# Fitting a minibinder to the mannosyltransferase OCH1

A phenylalanine near the start of a target helix sits ringed by side chains from two helices of a 78-residue minibinder. It belongs to a bacterial protein from the family of mannosyltransferase OCH1 and related enzymes, and the sequence used here may be a single domain.

Target: MIPKIIHYCWFGRSPLSELTKQCIASWEKYCPEYKIIRWDENNVDLNSCSFVRQAYKEKKWAFVSDYVRLKVVNEYGGIYLDTDVELIKPLDDLLIYPAYIGL

Starting binder: QSSFSALPLFPEGVQRVSEETAREYVRGPIASWEDYFRRFRSKLKAWLAKTSDPEIRRDIEAMIAFIDEQLKIIAALQ

Modelled complex:
Amino acid sequence: MIPKIIHYCWFGRSPLSELTKQCIASWEKYCPEYKIIRWDENNVDLNSCSFVRQAYKEKKWAFVSDYVRLKVVNEYGGIYLDTDVELIKPLDDLLIYPAYIGL
Amino acid sequence: QSSFSALPLFPEGVQRVSEETAREYVRGPIASWEDYFRRFRSKLKAWLAKTSDPEIRRDIEAMIAFIDEQLKIIAALQ
């Protein structure tokens, strides 16, 4: 069974864009029982391997996010949503379909 | 971190979701799992070609190997 966790990434220490805020609000609206976890510089060890340290140093936010996405889904389960993906209906019917939506 | 597990990323009983079905739930860009993994692998290979650092190369190679294993698992789904 897929855990009720939604993961997303936001690296670069910039404020969330208005689109991102709108998308996260839709996740809270349609998936109120899901734990939404933001992964950023405050909870990811960016020195954990040479690749991610170098990617962050070079400001390659997409590489950092791709690494963290695979790591956290592999370790914790749940789903990963890109910050430009808006939900329009609850995900409960998809719990047996671990879809990667967005990019 | 080169500690990616050999375990499948996807739980037992997982099935494909069609683009039509996904559109019932989301707005915004969507991509199949295969498309996502192929694009990420392509970016990793491009970086591998540009770096000589053995620790970075090892990390990239481990990620490519993990991605290749996931693509084999996805190809076996109905």

That residue is the target's Phe51, which forms a hydrophobic surface with its Phe63, Tyr67 and Leu70. Each variant makes swaps in the incumbent, the best binder so far. All structures are computer models, and every effect on binding is predicted from them rather than measured. Residues belong to the binder unless assigned to the target.

## 1. Positions 23, 40 and 56

Problem: What comes of changing arginine 23 to lysine, phenylalanine 40 to tyrosine and isoleucine 56 to alanine?

Solution: Computed binding goes down. Ala56 is too short to pack against target Ser50 and Gln54 as isoleucine does. Tyr40 keeps the old ring's partners but brings a hydroxyl into a largely oily patch, which may also cost something. Position 23 stays peripheral.

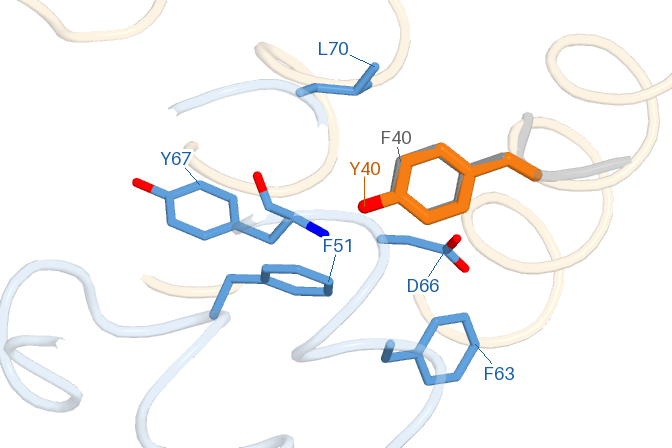
Phenylalanine 40 to tyrosine near target Phe63, Asp66 and Leu70, with the old side chain gray, the new one orange and target residues blue. Dashes in these pictures mark polar contacts in a single prediction; the description keeps to bonds found in a majority of the models.

## 2. Positions 15, 29, 40 and 55

Problem: How about glutamine 15 to valine, proline 29 to phenylalanine, phenylalanine 40 to methionine and glutamate 55 to glycine?

Solution: This set is predicted to weaken binding greatly. The original residues touch sites across the target, including its Tyr97, Asp84, Phe63 and Ser50. The variant cannot be placed reliably, so there are no new contacts to show which swap is responsible.

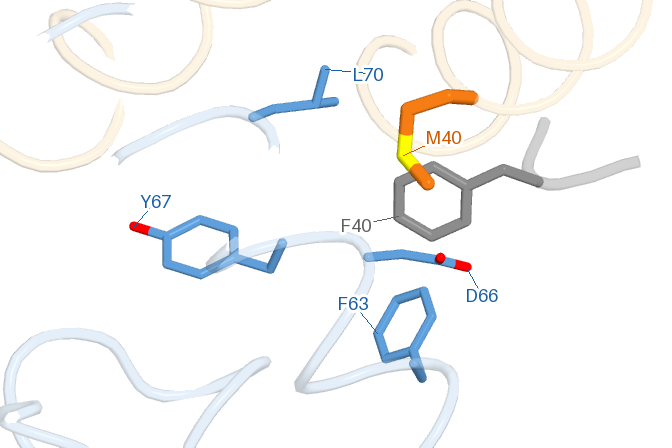
Phenylalanine 40 to methionine, with target Phe63, Asp66, Tyr67 and Leu70.

## 3. Positions 24, 44, 55 and 59

Problem: What follows from glutamate 24 to aspartate, leucine 44 to phenylalanine, glutamate 55 to valine and aspartate 59 to tryptophan?

Solution: These swaps are expected to hurt badly. Asp59 hydrogen-bonds to the backbone of target Ser50 and Phe51, a natural job for a carboxylate at the start of a helix. Trp59 loses those bonds, while the shorter Asp24 loses a salt bridge to target Lys89 and Val55 a bond to target Ser50. The combined polar losses are a plausible cause.

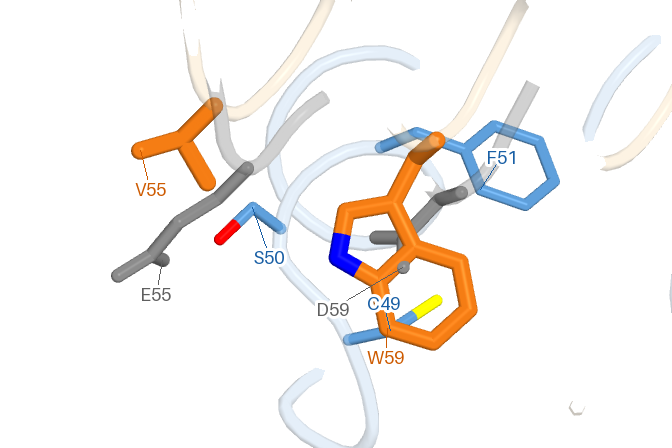
Aspartate 59 to tryptophan and glutamate 55 to valine, beside target Cys49, Ser50 and Phe51.

## 4. Position 36

Problem: What does changing tyrosine 36 to phenylalanine do?

Solution: It is predicted to strengthen binding, and the variant becomes the incumbent. The ring still rests against target Asp66 and Arg69, although it gives up a hydrogen bond to that aspartate and contact with target Leu70. Perhaps the bond never repays the cost of stripping water from the hydroxyl.

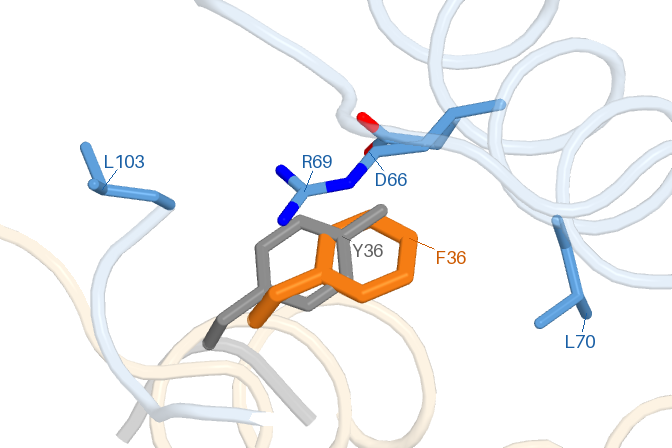
Tyrosine 36 to phenylalanine, among target Asp66, Arg69 and Leu70.

## 5. Positions 31, 55 and 56

Problem: Where do alanine 31 to glutamate, glutamate 55 to aspartate and isoleucine 56 to leucine lead?

Solution: Computed binding is about the same, so the incumbent stays. Glu31 gains a salt bridge to target Arg69 but approaches the like charge of target Asp82. Asp55 drops the hydrogen bond to target Ser50, and Leu56 shifts onto target Phe51. Gains and losses may cancel.

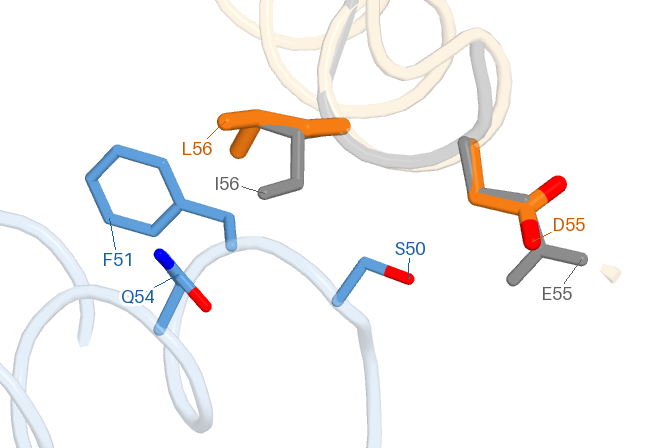
Isoleucine 56 to leucine and glutamate 55 to aspartate, near target Ser50, Phe51 and Gln54.

## 6. Positions 14, 55 and 63

Problem: What happens with valine 14 to serine, glutamate 55 to aspartate and methionine 63 to isoleucine?

Solution: Computed binding goes up, and all three swaps carry forward. Ile63 covers target Phe51 and Tyr67 as methionine does, but has less flexibility to lose on binding. Nearby, Phe40 regains target Phe63 and Leu70. Ser14 and Asp55 only graze the target, so improved hydrophobic packing is a reasonable guess, though no swap is isolated.

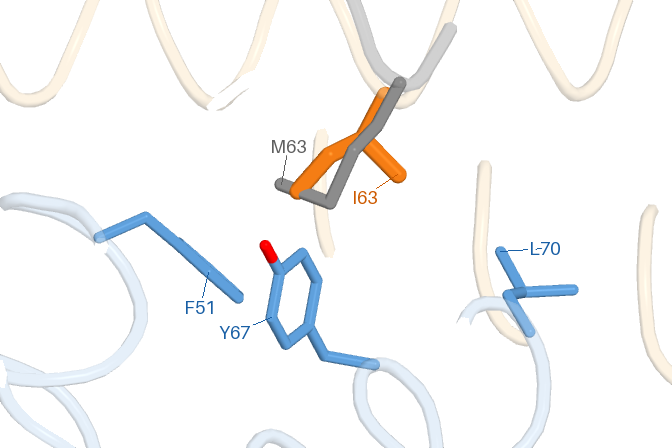
Methionine 63 to isoleucine, with target Phe51, Tyr67 and Leu70.

## 7. Positions 5, 9 and 44

Problem: How does the binder fare with serine 5 to glycine, leucine 9 to methionine and leucine 44 to lysine?

Solution: The trio is computed to be strongly unfavorable. Lys44 loses target Phe63 and puts a charged side chain against target Phe51, probably a poor trade for leucine. Gly5 loses a backbone hydrogen bond with target Asn74, and Met9 slides from the target's Val73 to its Leu70.

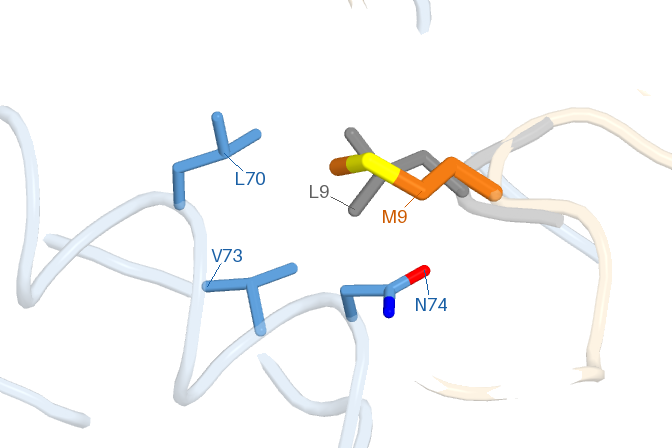
Leucine 9 to methionine, beside target Leu70, Val73 and Asn74.

## 8. Positions 2, 3, 17 and 31

Problem: What about serine 2 to alanine, serine 3 to asparagine, valine 17 to isoleucine and alanine 31 to glutamate?

Solution: Together they are expected to help, and all four enter the incumbent. Two glancing contacts become real packing: Ala2 against target Cys49 and Tyr67, and the larger Ile17 against target Tyr100 and Leu103. Asn3 adds a hydrogen bond to target Lys71. Glu31 pairs with target Arg69, but it does so in variant 5 without a net gain, so the other swaps may matter more.

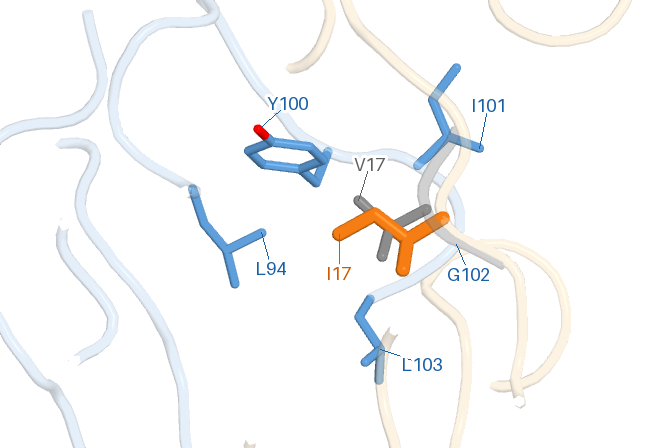
Valine 17 to isoleucine, near target Tyr100, Ile101 and Leu103.

## 9. Positions 15, 36, 37 and 77

Problem: What results from glutamine 15 to glutamate, phenylalanine 36 to valine, phenylalanine 37 to leucine and leucine 77 to threonine?

Solution: Binding is predicted to weaken. Val36 still meets target Arg69 but cannot reach target Asp66, and Phe4 and Phe66 come away from target Leu70. Glu15 and Leu37 keep their partners, and Thr77 settles onto target Ile101. Removing two rings may loosen the central packing.

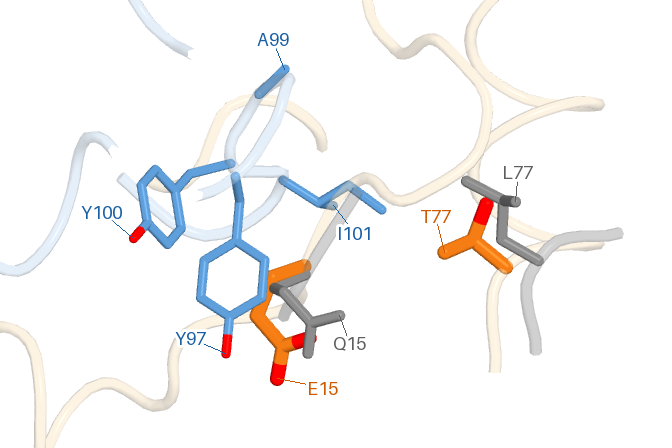
Glutamine 15 to glutamate and leucine 77 to threonine, with target Tyr97, Tyr100 and Ile101.

## 10. Positions 27, 34, 39 and 44

Problem: How do arginine 27 to asparagine, glutamate 34 to aspartate, arginine 39 to isoleucine and leucine 44 to phenylalanine play out?

Solution: Computed binding goes down sharply. Asn27 keeps the backbone bond to target Glu86 but no longer lies against target Ile88. Asp34 retreats from target Ile101, and Ile39 forfeits a salt bridge to target Asp66. Long charged side chains may matter here for reach as well as charge. Phe44 keeps leucine's partners, though it could crowd them.

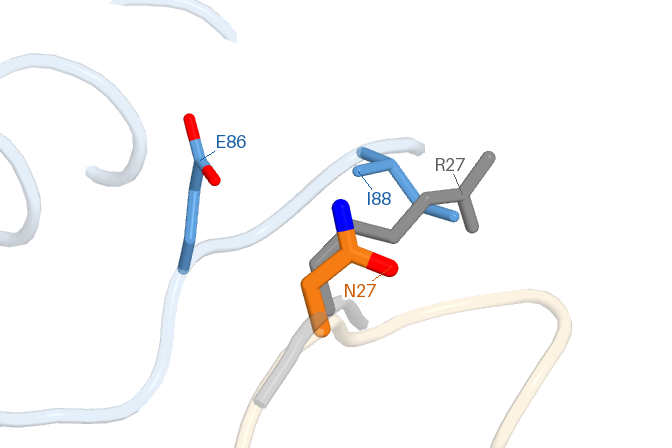
Arginine 27 to asparagine, beside target Glu86 and Ile88.

## 11. Positions 24, 25, 37 and 59

Problem: What is the effect of glutamate 24 to glycine, tyrosine 25 to leucine, phenylalanine 37 to valine and aspartate 59 to asparagine?

Solution: The combination is expected to hurt. Gly24 cannot form the salt bridge to target Lys89, Leu25 misses target Pro90 and Leu94, and Val37 scarcely reaches target Leu70. Asn59 preserves aspartate's hydrogen bonds, so the smaller side chains are likelier culprits, although the lost charge at 59 could contribute.

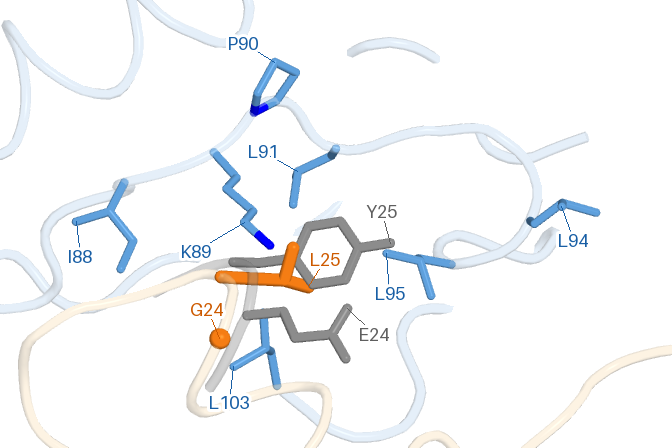
Tyrosine 25 to leucine and glutamate 24 to glycine, near target Lys89, Pro90, Leu91 and Leu94.

## 12. Positions 7, 15 and 56

Problem: What if we change leucine 7 to glutamate, glutamine 15 to lysine and isoleucine 56 to leucine?

Solution: Predicted binding holds roughly steady, and the incumbent remains. Glu7 keeps the backbone hydrogen bond with target Asn74. Lys15 loses contact with target Tyr100 but still pairs with the backbone of target Ala99 and Ile101. Main-chain bonds can survive a new side chain, which may explain the tolerance.

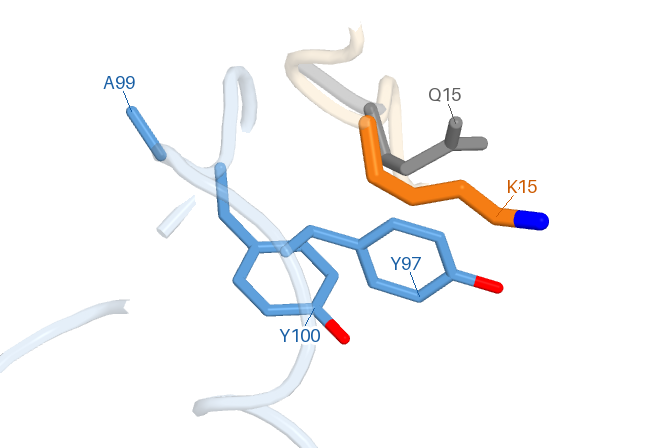
Glutamine 15 to lysine, with target Tyr97, Ala99 and Tyr100.

## 13. Positions 10, 33, 44 and 66

Problem: What do phenylalanine 10 to tyrosine, tryptophan 33 to methionine, leucine 44 to tryptophan and phenylalanine 66 to serine bring?

Solution: They are predicted to weaken binding severely. Trp33 lies against target Arg69 and Val73, whereas Met33 meets target Ile101 instead. Ser66 abandons target Leu70 and Asn74. Losing two broad rings probably hollows out the interface, while bulky Trp44 may strain a spot that leucine already fills.

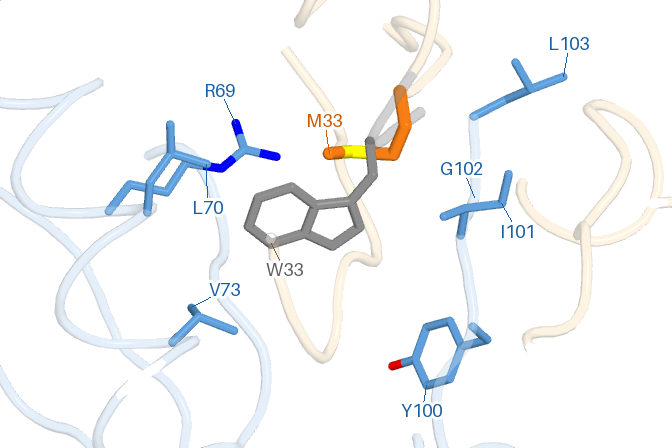
Tryptophan 33 to methionine, among target Arg69, Val73 and Ile101.

## 14. Positions 34, 36 and 58

Problem: How about glutamate 34 to phenylalanine, phenylalanine 36 to arginine and arginine 58 to tyrosine?

Solution: This variant is computed to be unfavorable. Arg36 gains a salt bridge to target Asp82, but leaves target Asp66 and sits beside the positive target Arg69, where repulsion may offset the gain. Phe34 only brushes target Ile101, and Tyr58 finds no lasting partner.

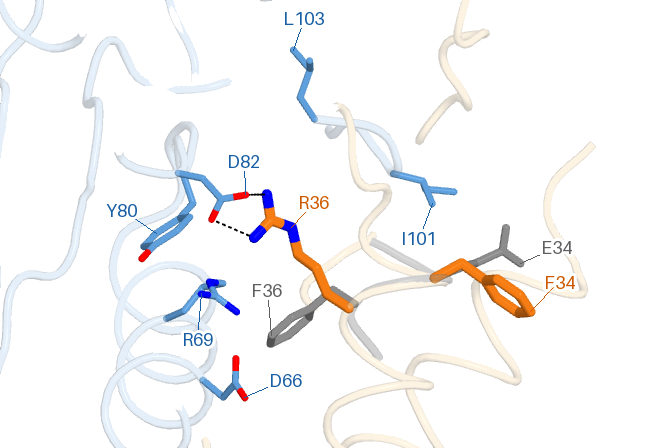
Phenylalanine 36 to arginine and glutamate 34 to phenylalanine, near target Asp66, Arg69, Asp82 and Ile101.

## 15. Positions 9, 31, 56 and 59

Problem: Where do leucine 9 to isoleucine, glutamate 31 to histidine, isoleucine 56 to leucine and aspartate 59 to glutamate take the design?

Solution: Computed binding drops. Ile9 loses target Val73, His31 lacks the salt bridge to target Arg69, and Arg39 parts from target Asp66. Those losses seem the best explanation, since Glu59 retains the bonds to the target backbone and Leu56 also appears in two neutral variants.

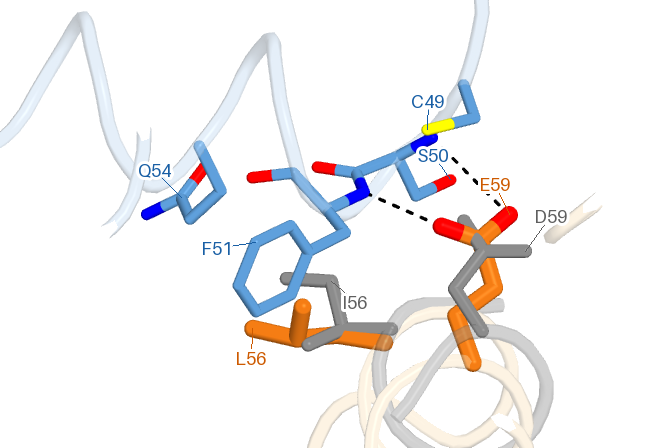
Aspartate 59 to glutamate and isoleucine 56 to leucine, beside target Cys49, Ser50, Phe51 and Gln54.

## 16. Positions 9, 24, 36 and 59

Problem: What comes of leucine 9 to phenylalanine, glutamate 24 to aspartate, phenylalanine 36 to leucine and aspartate 59 to isoleucine?

Solution: The swaps are expected to hurt a great deal. Ile59 cannot hydrogen-bond to the backbone of target Ser50 and Phe51, and Asp24 falls short of bridging to target Lys89. Variant 3 shares both losses, suggesting that at least one matters. Leu36 also loses target Asp66, while Phe9 keeps its neighbours.

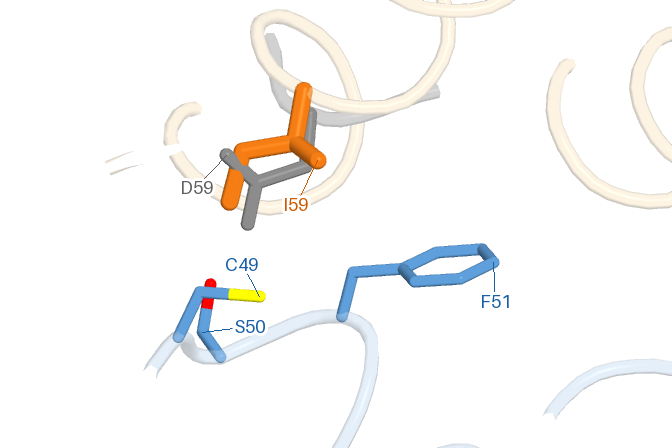
Aspartate 59 to isoleucine, with target Cys49, Ser50 and Phe51.

## 17. Position 2

Problem: What does changing alanine 2 to valine do?

Solution: Computed binding is essentially unchanged, so alanine stays. Valine touches the same target residues, Cys49 and Tyr67, while Phe4 loses contact with that tyrosine. The extra bulk appears to fit without adding anything.

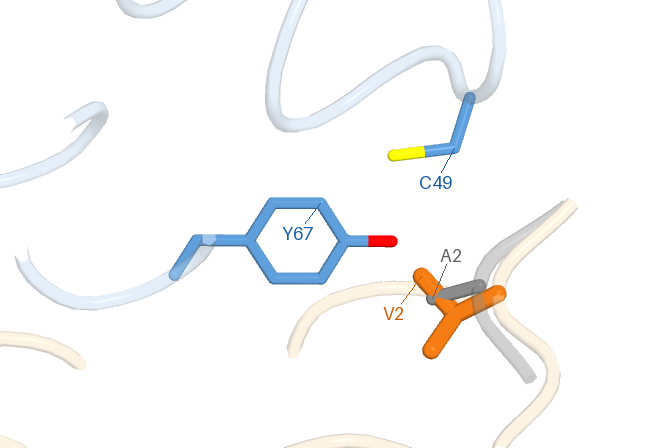
Alanine 2 to valine, beside target Cys49 and Tyr67.

## What this target wants

The best design is variant 8, predicted to bind far better than the start. It carries Phe36 from variant 4, then Ser14, Asp55 and Ile63 from variant 6, and its own Ala2, Asn3, Ile17 and Glu31.

Final binder: QANFSALPLFPEGSQRISEETAREYVRGPIESWEDFFRRFRSKLKAWLAKTSDPDIRRDIEAIIAFIDEQLKIIAALQ

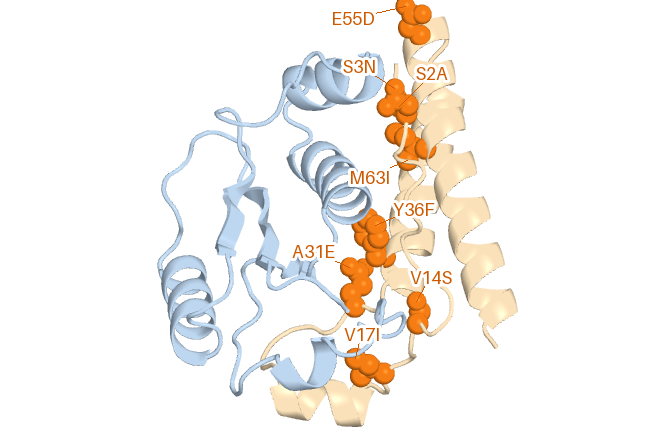
The final complex, with the target pale blue, the binder pale orange and side chains that differ from the start as orange spheres.

The predictions favor a hydrophobic cover over the target's Phe51, Phe63, Tyr67 and Leu70, built from rings at binder positions 37, 40, 47 and 66 and aliphatic side chains at 44, 60 and 63. Beside target Arg69, they favor Trp33 and Phe36. Phenylalanine over tyrosine at 36 is the only gain traced to a single swap; the other preferences are inferred from grouped swaps and modelled contacts.

Around that core, the favored design has Asp59 accepting hydrogen bonds from the target backbone, Glu24 reaching target Lys89, and Arg39 and Lys43 pairing with target Asp66. Gln15, Tyr25 and Arg27 bond backbone to backbone with target loops, while Leu9, Ile17 and a small nonpolar residue at 2 add packing.

The predictions argue against shrinking the central rings, shortening Glu24, putting charge or extra bulk at 44, or placing a hydrophobic side chain at 59.